# Designing a nanobody against the bS18 alanine N-acetyltransferase

The starting design is a 118-residue nanobody (VHH) docked on the [ribosomal protein bS18]-alanine N-acetyltransferase of Gammaproteobacteria. All structures and binding changes described here come from computational prediction, not experiment.

Target sequence: MKGSELCFRRMTLADIKWVMKVEREVYQFPWTDKIFNDCIRVGYHCWLALHQQHIVGHAVISVTAGESHMLNLSIAREHQRKGYGRQFIEFLIDEARERNAQTMLLEVRPSNAAAINCYNSAGFNEIGCRKDYYPAPEGREDALLFARQISQPADLHNS

Starting nanobody: EVQLVESGGGLVQPGGSLRLSCTASGMISFNQIFGWYRQAPGNQRELAATIGYGGSTDYADSVKGRFTISRDKNTVYLQMNSLKPEDTAVYYCHLRELRQGESPIEYWGQGTQVTVSS

Predicted structure:
């Protein structure tokens, strides 16, 4: 029962106004409410993390064709550095695995050391880079590409 | 870089049908949402239909029941039936690439004219 402090549930359209409070707080260039609306309506897996019935974070993942992509992962500022990001990542990995994903992928800014440390501790490894992918105050910043194998160990030896 | 190429526009009588297509050059990923927007002269561009990677669809009320969006690999289609003069517009293929920690990347086609006239 890992994650006894957090519960998880599906994001609904009614949640978006609260999701946007966190999103605007965490990111310089946040997603809009329309983007979250579209993600729900077109079938991405949109989740909330809750502590004692209060929203502490949200995430959006895609799962298809044996791959999953972590498209958004956000923890409210006042709830950061409490291990909640790691608990959420493990939940999302389990969700993707149950939907037959073999790999989970994500992009992250090199300047986001906290996120990188969290992804490394969760078993993600850097597999590449997208040059000048993100805007930045002083020009552009690369995206680091991270991946984790999330299939059963037997699948990893099938070569 | 993704590029979008539309085709299938033209002139049609009221009540007729057209099928628009849009092909994305480049890799299709799990973080992309396709859509069709339209813009009549003097108006703002408005959403007509969207389709997510998994195939779920959403439509504007003004076209629901008459238009159908579908996808085959890197090509998205808009089947337009029971066309009305008010459907006359330039139709734009749209692709939104979601990304973590930043606003999405938006790609637009050049547009294809649909004219519904007797």
């Amino acid at each position: 029962m890992k994650g006894s402090e957090l519960c998880f549930r599906r994001m609904t359209l009614a949640d978006i106004k609260w999701v946007m409070k966190v999103e605007r707080e965490v990111y310089q260039f946040p997603w809009t409410d329309k983007i979250f609306n579209d993600c729900i309506r077109v079938g991405y897996h949109c989740w909330l993390a809750l502590h004692q019935q209060h929203i502490v974070g949200h995430a959006v993942i895609s799962v298809t064709a044996g791959e999953s992509h972590m498209l958004n992962l956000s923890i409210a500022r006042e709830h950061q550095r409490k291990g909640y990001g790691r608990q959420f990542i493990e939940f999302l990995i389990d969700e993707a695995r149950e939907r037959n994903a073999q790999t989970m992928l994500l992009e992250v800014r090199p300047s986001n050391a906290a996120a990188i440390n969290c992804y490394n501790s969760a078993g993600f490894n850097e597999i590449g880079c997208r040059k000048d992918y993100y805007p930045a105050p002083e020009g552009r910043e690369d995206a680091l590409l991270f991946a984790r194998q999330i299939s059963q160990p037997a699948d990893l030896h099938n070569s | 870089e993704v590029q979008l190429v539309e085709s299938g526009g033209g002139l049609v009588q009221p009540g007729g049908s057209l099928r628009l297509s849009c092909t994305a050059s480049g890799m299709i990923s799990f973080n992309q949402i396709f859509g069709w927007y339209r813009q009549a002269p003097g108006n703002q561009r408005e959403l007509a239909a969207t389709i997510g990677y998994g195939g779920s669809t959403d439509y504007a009320d003004s076209v629901k029941g008459r238009f159908t969006i579908s996808r085959d690999k890197n090509t998205v289609y808009l089947q337009m039936n029971s066309l009305k003069p008010e459907d006359t517009a330039v139709y734009y293929c749209h692709l939104r690439e979601l990304r973590q920690g930043e606003s999405p990347i938006e790609y637009w086609g050049q547009g294809t004219q649909v004219t519904v006239s007797s």

Numbering is sequential along each chain, with no antibody scheme applied. The nanobody's CDR3 reaches among the target's Trp31, Leu71, Arg109, Tyr133 and Tyr134. CDR1 and CDR2 lie against target Val42, Tyr44 and Thr64, while binder Asp58 and Arg96 form salt bridges with Arg41 and Asp38 on a target helix. Every substitution is in the binder and is made on the parent, the best design up to that point.

## Variant 1: Tyr53Arg, Glu102Ser

With Tyr53Arg in CDR2 and Glu102Ser in CDR3, predicted affinity increases. Arg53 rests on target Thr64, as the tyrosine did. Ser102 gives up the salt bridge to target Arg109 and the packing on Phe29, but keeps its backbone hydrogen bond to Trp31 and its contact with Tyr134 and Pro135.

Binder Gly101 gains a backbone hydrogen bond to target Arg109, so a smaller residue at 102 may let the loop settle differently, though either substitution could be responsible. Both are carried forward.

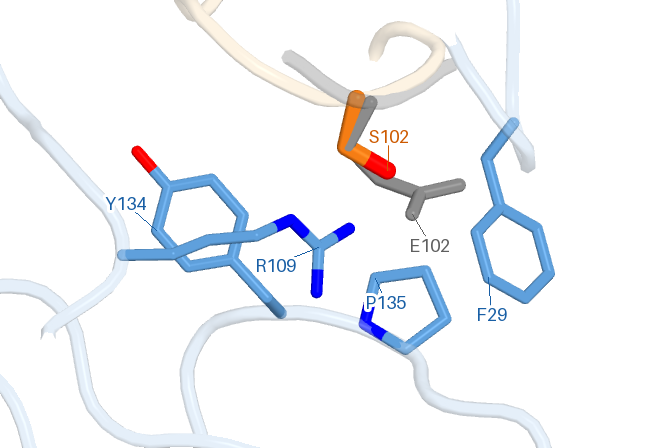
Glu102Ser, with the old side chain in gray, the new one in orange, and target Phe29, Arg109, Tyr134 and Pro135 in blue. Here and below, any dashes link polar atoms that lie close in one sampled model; some don't hold up in repeat predictions, and the text doesn't count them.

## Variant 2: Gly54Ser, Ser56Gly

The CDR2 pair Gly54Ser and Ser56Gly is predicted to bind better. Position 54, previously without a lasting contact, now hydrogen-bonds to target Thr64, while Gly56 only grazes the Val42 that serine lay against. The new polar contact plausibly outweighs the lost packing. This variant becomes the parent.

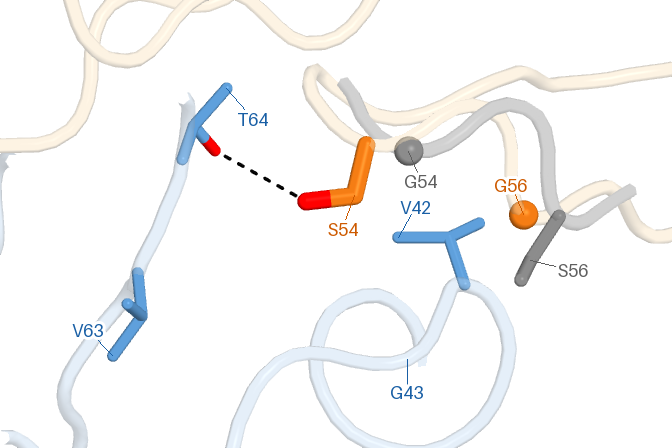
Gly54Ser and Ser56Gly beside target Val42, Gly43, Val63 and Thr64.

## Variant 3: Ser29Tyr, Gly52Ile, Gly101Asn

Combining Ser29Tyr, Gly52Ile and Gly101Asn, one in each CDR, is predicted to be advantageous. Tyr29 reaches target Arg130 and Tyr133, where serine made no stable contact. Ile52 covers target Val42 and Tyr44, a nonpolar patch that glycine hardly reached.

Asn101 trades glycine's backbone bond to target Arg109 for hydrogen bonds with Tyr27, Asn72, Ser74 and the backbone of Leu71 and Leu73. A short amide that both donates and accepts suits such polar surroundings. Binder Arg53 and Ser54 lose their hold on target Thr64. All three substitutions are kept, and their shares of the gain cannot be separated.

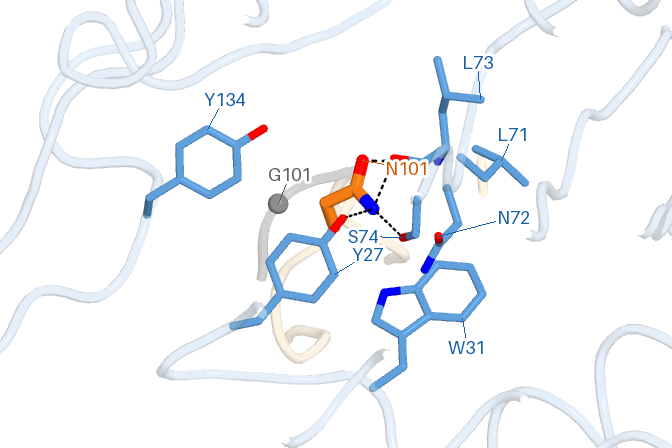
Gly101Asn among target Tyr27, Leu71, Asn72, Leu73 and Ser74.

## Variant 4: Tyr29His, Ser102Pro

Predicted affinity decreases with Tyr29His and Ser102Pro. His29 hydrogen-bonds to target Tyr133 but lacks tyrosine's packing there and on Arg130. Pro102 adds contact with target Pro135, yet has no hydroxyl for the bond that serine makes to Arg109 in this parent. Binder Gln100 also loses its bonds to target Glu107, perhaps because proline constrains the loop. The parent stands.

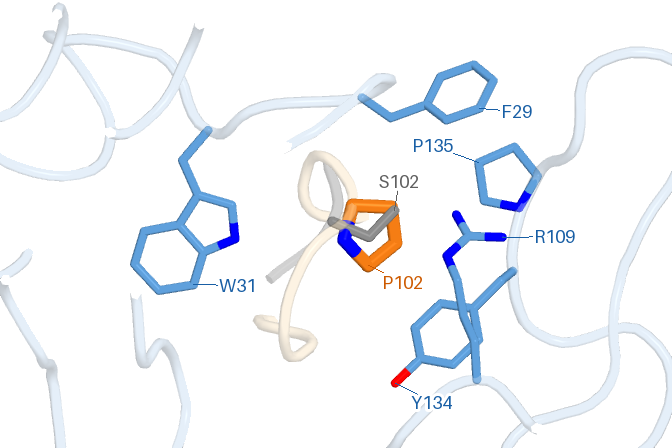
Ser102Pro near target Trp31, Arg109, Tyr134 and Pro135.

## Variant 5: Ser54Asn, Leu98Phe

Ser54Asn with Leu98Phe is predicted to be tolerated, with little change either way. Asn54 bonds to the backbone of target Val63 and leans on Thr64. Phe98 keeps leucine's contacts with target Trp31 and Tyr44 and extends to Ile35, Cys39 and Leu71.

These gains may be offset by the loss of hydrogen bonds from binder Arg99 to target Trp31 and from binder Ser102 to target Arg109. Neither substitution is adopted.

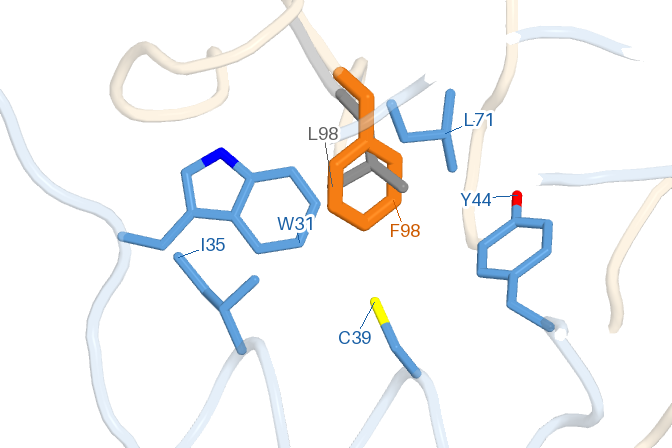
Leu98Phe among target Trp31, Ile35, Cys39, Tyr44 and Leu71.

## Variant 6: Arg99Leu, Asn101Gln

A design carrying Arg99Leu and Asn101Gln is less likely to bind, by the model. Leu99 still lies on target Tyr133 and Tyr134 and removes a like-charge approach to Arg140, but drops the hydrogen bond to the Tyr133 backbone. Gln101, longer by a methylene, turns toward target Arg109 and Asn112 and abandons the bonds to the strand from Leu71 to Ser74. Reach seems to matter here even when the amide is preserved. The parent is retained.

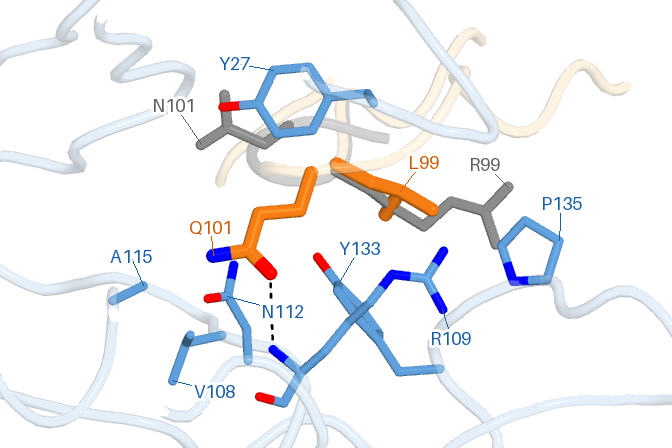
Asn101Gln and Arg99Leu with target Tyr27, Arg109, Asn112 and Tyr133.

## Variant 7: Ile33Leu, Gly56Pro, Tyr59Asp

Together, Ile33Leu, Gly56Pro and Tyr59Asp are predicted to be severely damaging. Ile33 in CDR1 sits against target Asp38, Val42 and Tyr44, whereas the differently branched leucine merely brushes Asp38. Pro56 makes no lasting contact, and Asp59 loses the backbone hydrogen bond to target Arg41.

Binder framework residue Tyr37 also lets go of target Lys34, suggesting that the whole face against the helix loosens. All three are discarded.

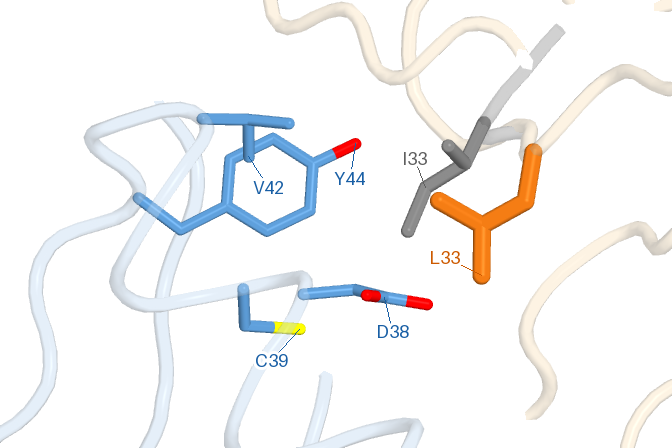
Ile33Leu facing target Asp38, Cys39, Val42 and Tyr44.

## Variant 8: Thr50Leu, Arg99Tyr

The variant with Thr50Leu and Arg99Tyr is predicted to bind worse. Leu50 gains packing on target Asp38 and Val42, but binder Ile33 and Asp58 lose theirs on Val42, so the larger side chain may just displace its neighbours. Tyr99 stays on target Tyr133 without arginine's bond to that backbone or its contact with Tyr134. The parent is unchanged.

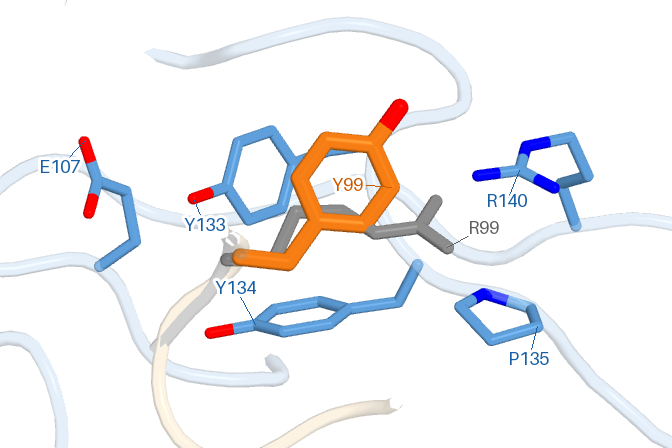
Arg99Tyr near target Tyr133, Tyr134 and Arg140.

## Variant 9: Ile51Trp, Arg99Phe

Ile51Trp and Arg99Phe bring a large decrease in predicted affinity. Phe99 loses the same contacts with target Tyr133 and Tyr134 as tyrosine did. Trp51 finds no steady partner, where isoleucine just reached target Val42. Its bulk may distort CDR2, which would fit binder Ile33 coming away from target Asp38 and Val42. Neither is kept.

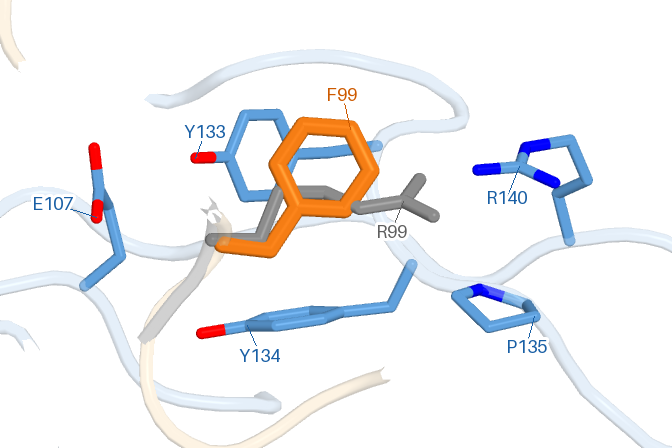
Arg99Phe beside target Tyr133, Tyr134 and Arg140.

## Variant 10: Arg53Tyr, Asn101Arg

Reverting position 53 with Arg53Tyr while adding Asn101Arg is predicted to be damaging. Tyr53 regains packing on target Thr64. Arg101 holds on to target Tyr27 but loses the bonds to Leu71, Asn72, Leu73 and Ser74, probably being too long for the site. Binder Tyr29 also leaves target Arg130 and Tyr133. The parent remains in place.

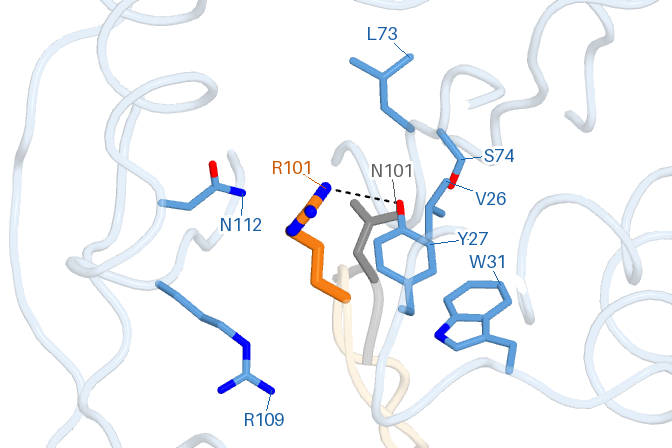
Asn101Arg with target Tyr27, Leu73, Ser74 and Arg109.

## Variant 11: Ile51Met, Ser102Asp

With Ile51Met and Ser102Asp, the model makes binding less likely. Asp102 turns the hydrogen bond with target Arg109 into a salt bridge, and Met51 loses a marginal contact with target Val42. These local changes do not readily explain the result. Farther off, binder Tyr29, Asn31 and Ile33 lose contact with target Tyr133, Ser62 and Asp38, respectively. Both substitutions are dropped.

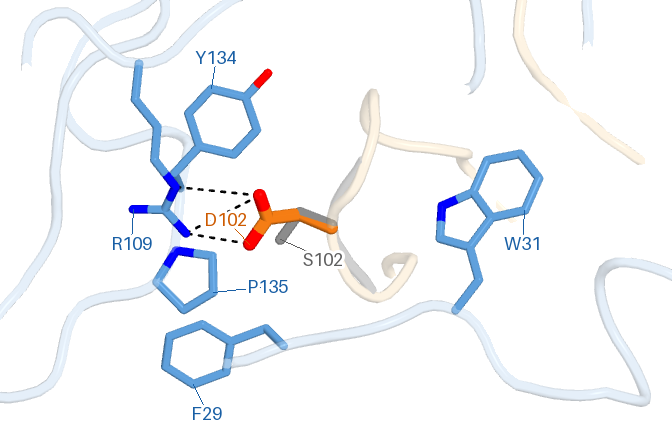
Ser102Asp next to target Trp31, Arg109 and Tyr134.

## Variant 12: Tyr29Gln, Asp58Phe

Tyr29Gln paired with Asp58Phe lowers predicted affinity. Gln29 hydrogen-bonds to target Arg130 in place of the ring's packing on Arg130 and Tyr133. Phe58 still touches target Arg41 but forfeits the salt bridge and the contact with Val42, and binder Tyr59 loses its backbone bond to Arg41. Removing a negative charge near target Asp38 apparently does not compensate. The parent is kept.

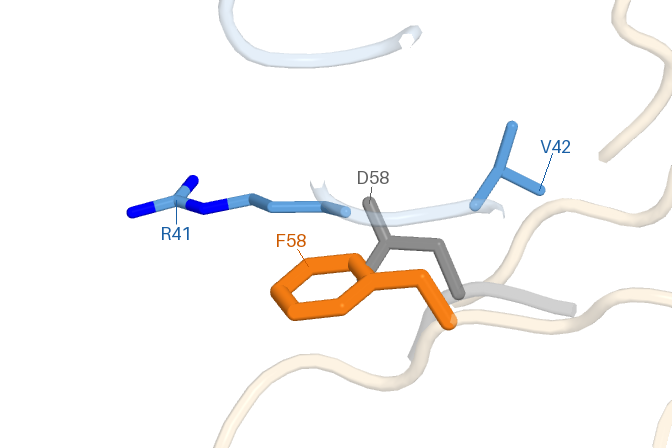
Asp58Phe against target Arg41 and Val42.

## Variant 13: Ile33Val, Thr50Phe, Ile52Val

Ile33Val, Thr50Phe and Ile52Val give a design predicted to bind far worse. Val52 preserves the contacts with target Val42 and Tyr44, and Phe50 gains packing on Asp38 and Val42, but Val33 no longer engages the target. Binder Asn31, Gln32 and Tyr37 lose hydrogen bonds as well. A bulky ring beside a shortened side chain may lift CDR1 away. None is carried forward.

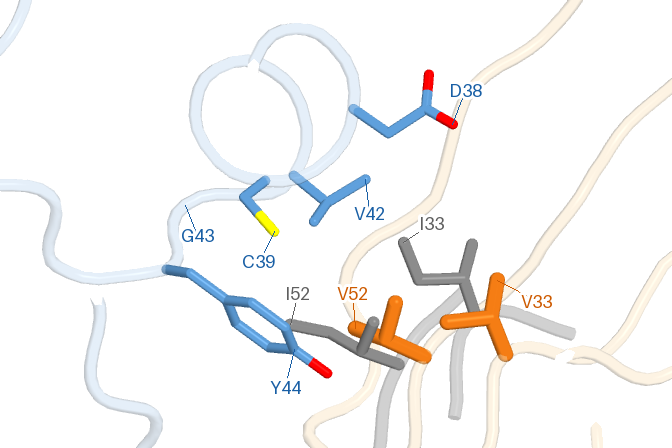
Ile52Val and Ile33Val near target Asp38, Val42 and Tyr44.

## Variant 14: Thr50Glu, Arg53Asn, Arg96Glu

Predicted affinity falls with Thr50Glu, Arg53Asn and Arg96Glu. The charge reversal at 96 gains a salt bridge to target Lys34 but replaces the one to Asp38 with a like-charge approach. Glu50 puts further negative charge by Asp38, while Asn53, like arginine, scarcely meets target Thr64. Repulsion around Asp38 is a plausible cause, and binder Ile33 again loses packing. The parent stays.

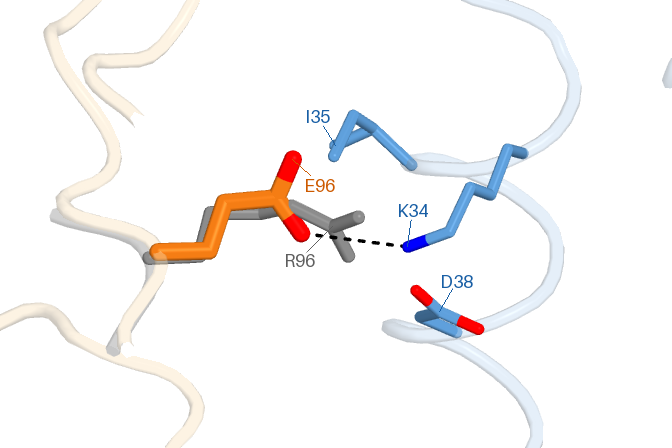
Arg96Glu beside target Lys34, Ile35 and Asp38.

## Variant 15: Ile33Val, Gly56Asp

Ile33Val with Gly56Asp is predicted to bind worse. Val33 keeps target Tyr44 but falls short of Asp38 and Val42, and Asp56 only skims Val42 and Gly43. Binder Asn31 and Gln32 lose their bonds to target Ser62 and Tyr44, as in variant 13, which hints that Ile33 helps seat CDR1. A new salt bridge from binder Arg53 to target Glu67 does not appear to make up for this, and the parent is retained.

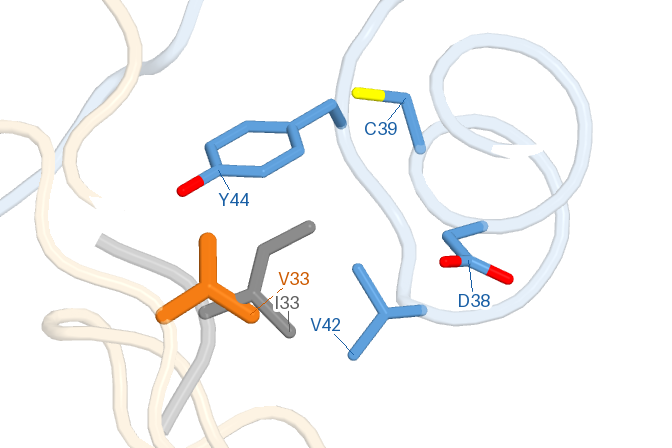
Ile33Val with target Asp38, Cys39, Val42 and Tyr44.

## The resulting design

Variant 3 is the best overall. It carries Ser29Tyr, Gly52Ile, Tyr53Arg, Gly54Ser, Ser56Gly, Gly101Asn and Glu102Ser, and is predicted to bind far better than the start, with a confidently modelled interface.

Final nanobody: EVQLVESGGGLVQPGGSLRLSCTASGMIYFNQIFGWYRQAPGNQRELAATIIRSGGTDYADSVKGRFTISRDKNTVYLQMNSLKPEDTAVYYCHLRELRQNSSPIEYWGQGTQVTVSS

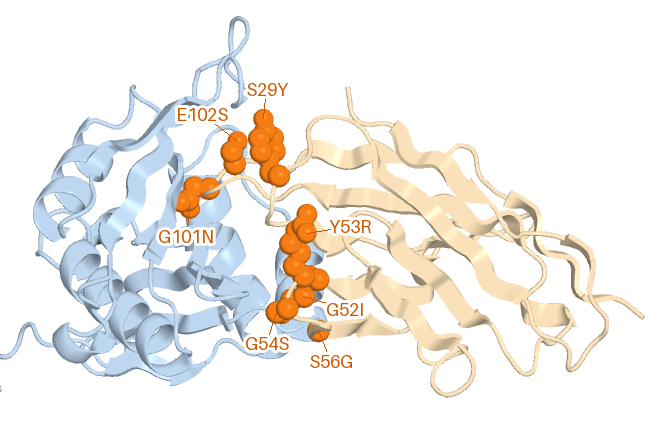
The final complex, with the target in pale blue, the binder in pale orange, and side chains that differ from the start as orange spheres.

## What this target wants from a binder

Because substitutions always come in groups, these preferences are inferences. In CDR3, the predictions favor a short amide at 101 for target Tyr27 and the Leu71 to Ser74 strand, a small neutral serine at 102 near Arg109, and arginine at 99 to bond with the Tyr133 backbone. Binder Gln100, never varied, ties into target Glu107 and Tyr119. Position 98 takes leucine, and seemingly phenylalanine, against target Trp31 and Tyr44.

Along the target helix, they favor isoleucines at binder positions 33 and 52 over Val42 and Tyr44, with binder Asp58 and Arg96 complementing target Arg41 and Asp38. Tyrosine at 29 supplies a broad ring for target Arg130 and Tyr133.

The predictions weigh against longer side chains at 101, hydrophobic or aromatic replacements at 99, reshaping Ile33, bulk at 50 or 51, and added negative charge near target Asp38. A new contact or salt bridge is no guarantee of a predicted gain, especially when CDR1 loses its seating.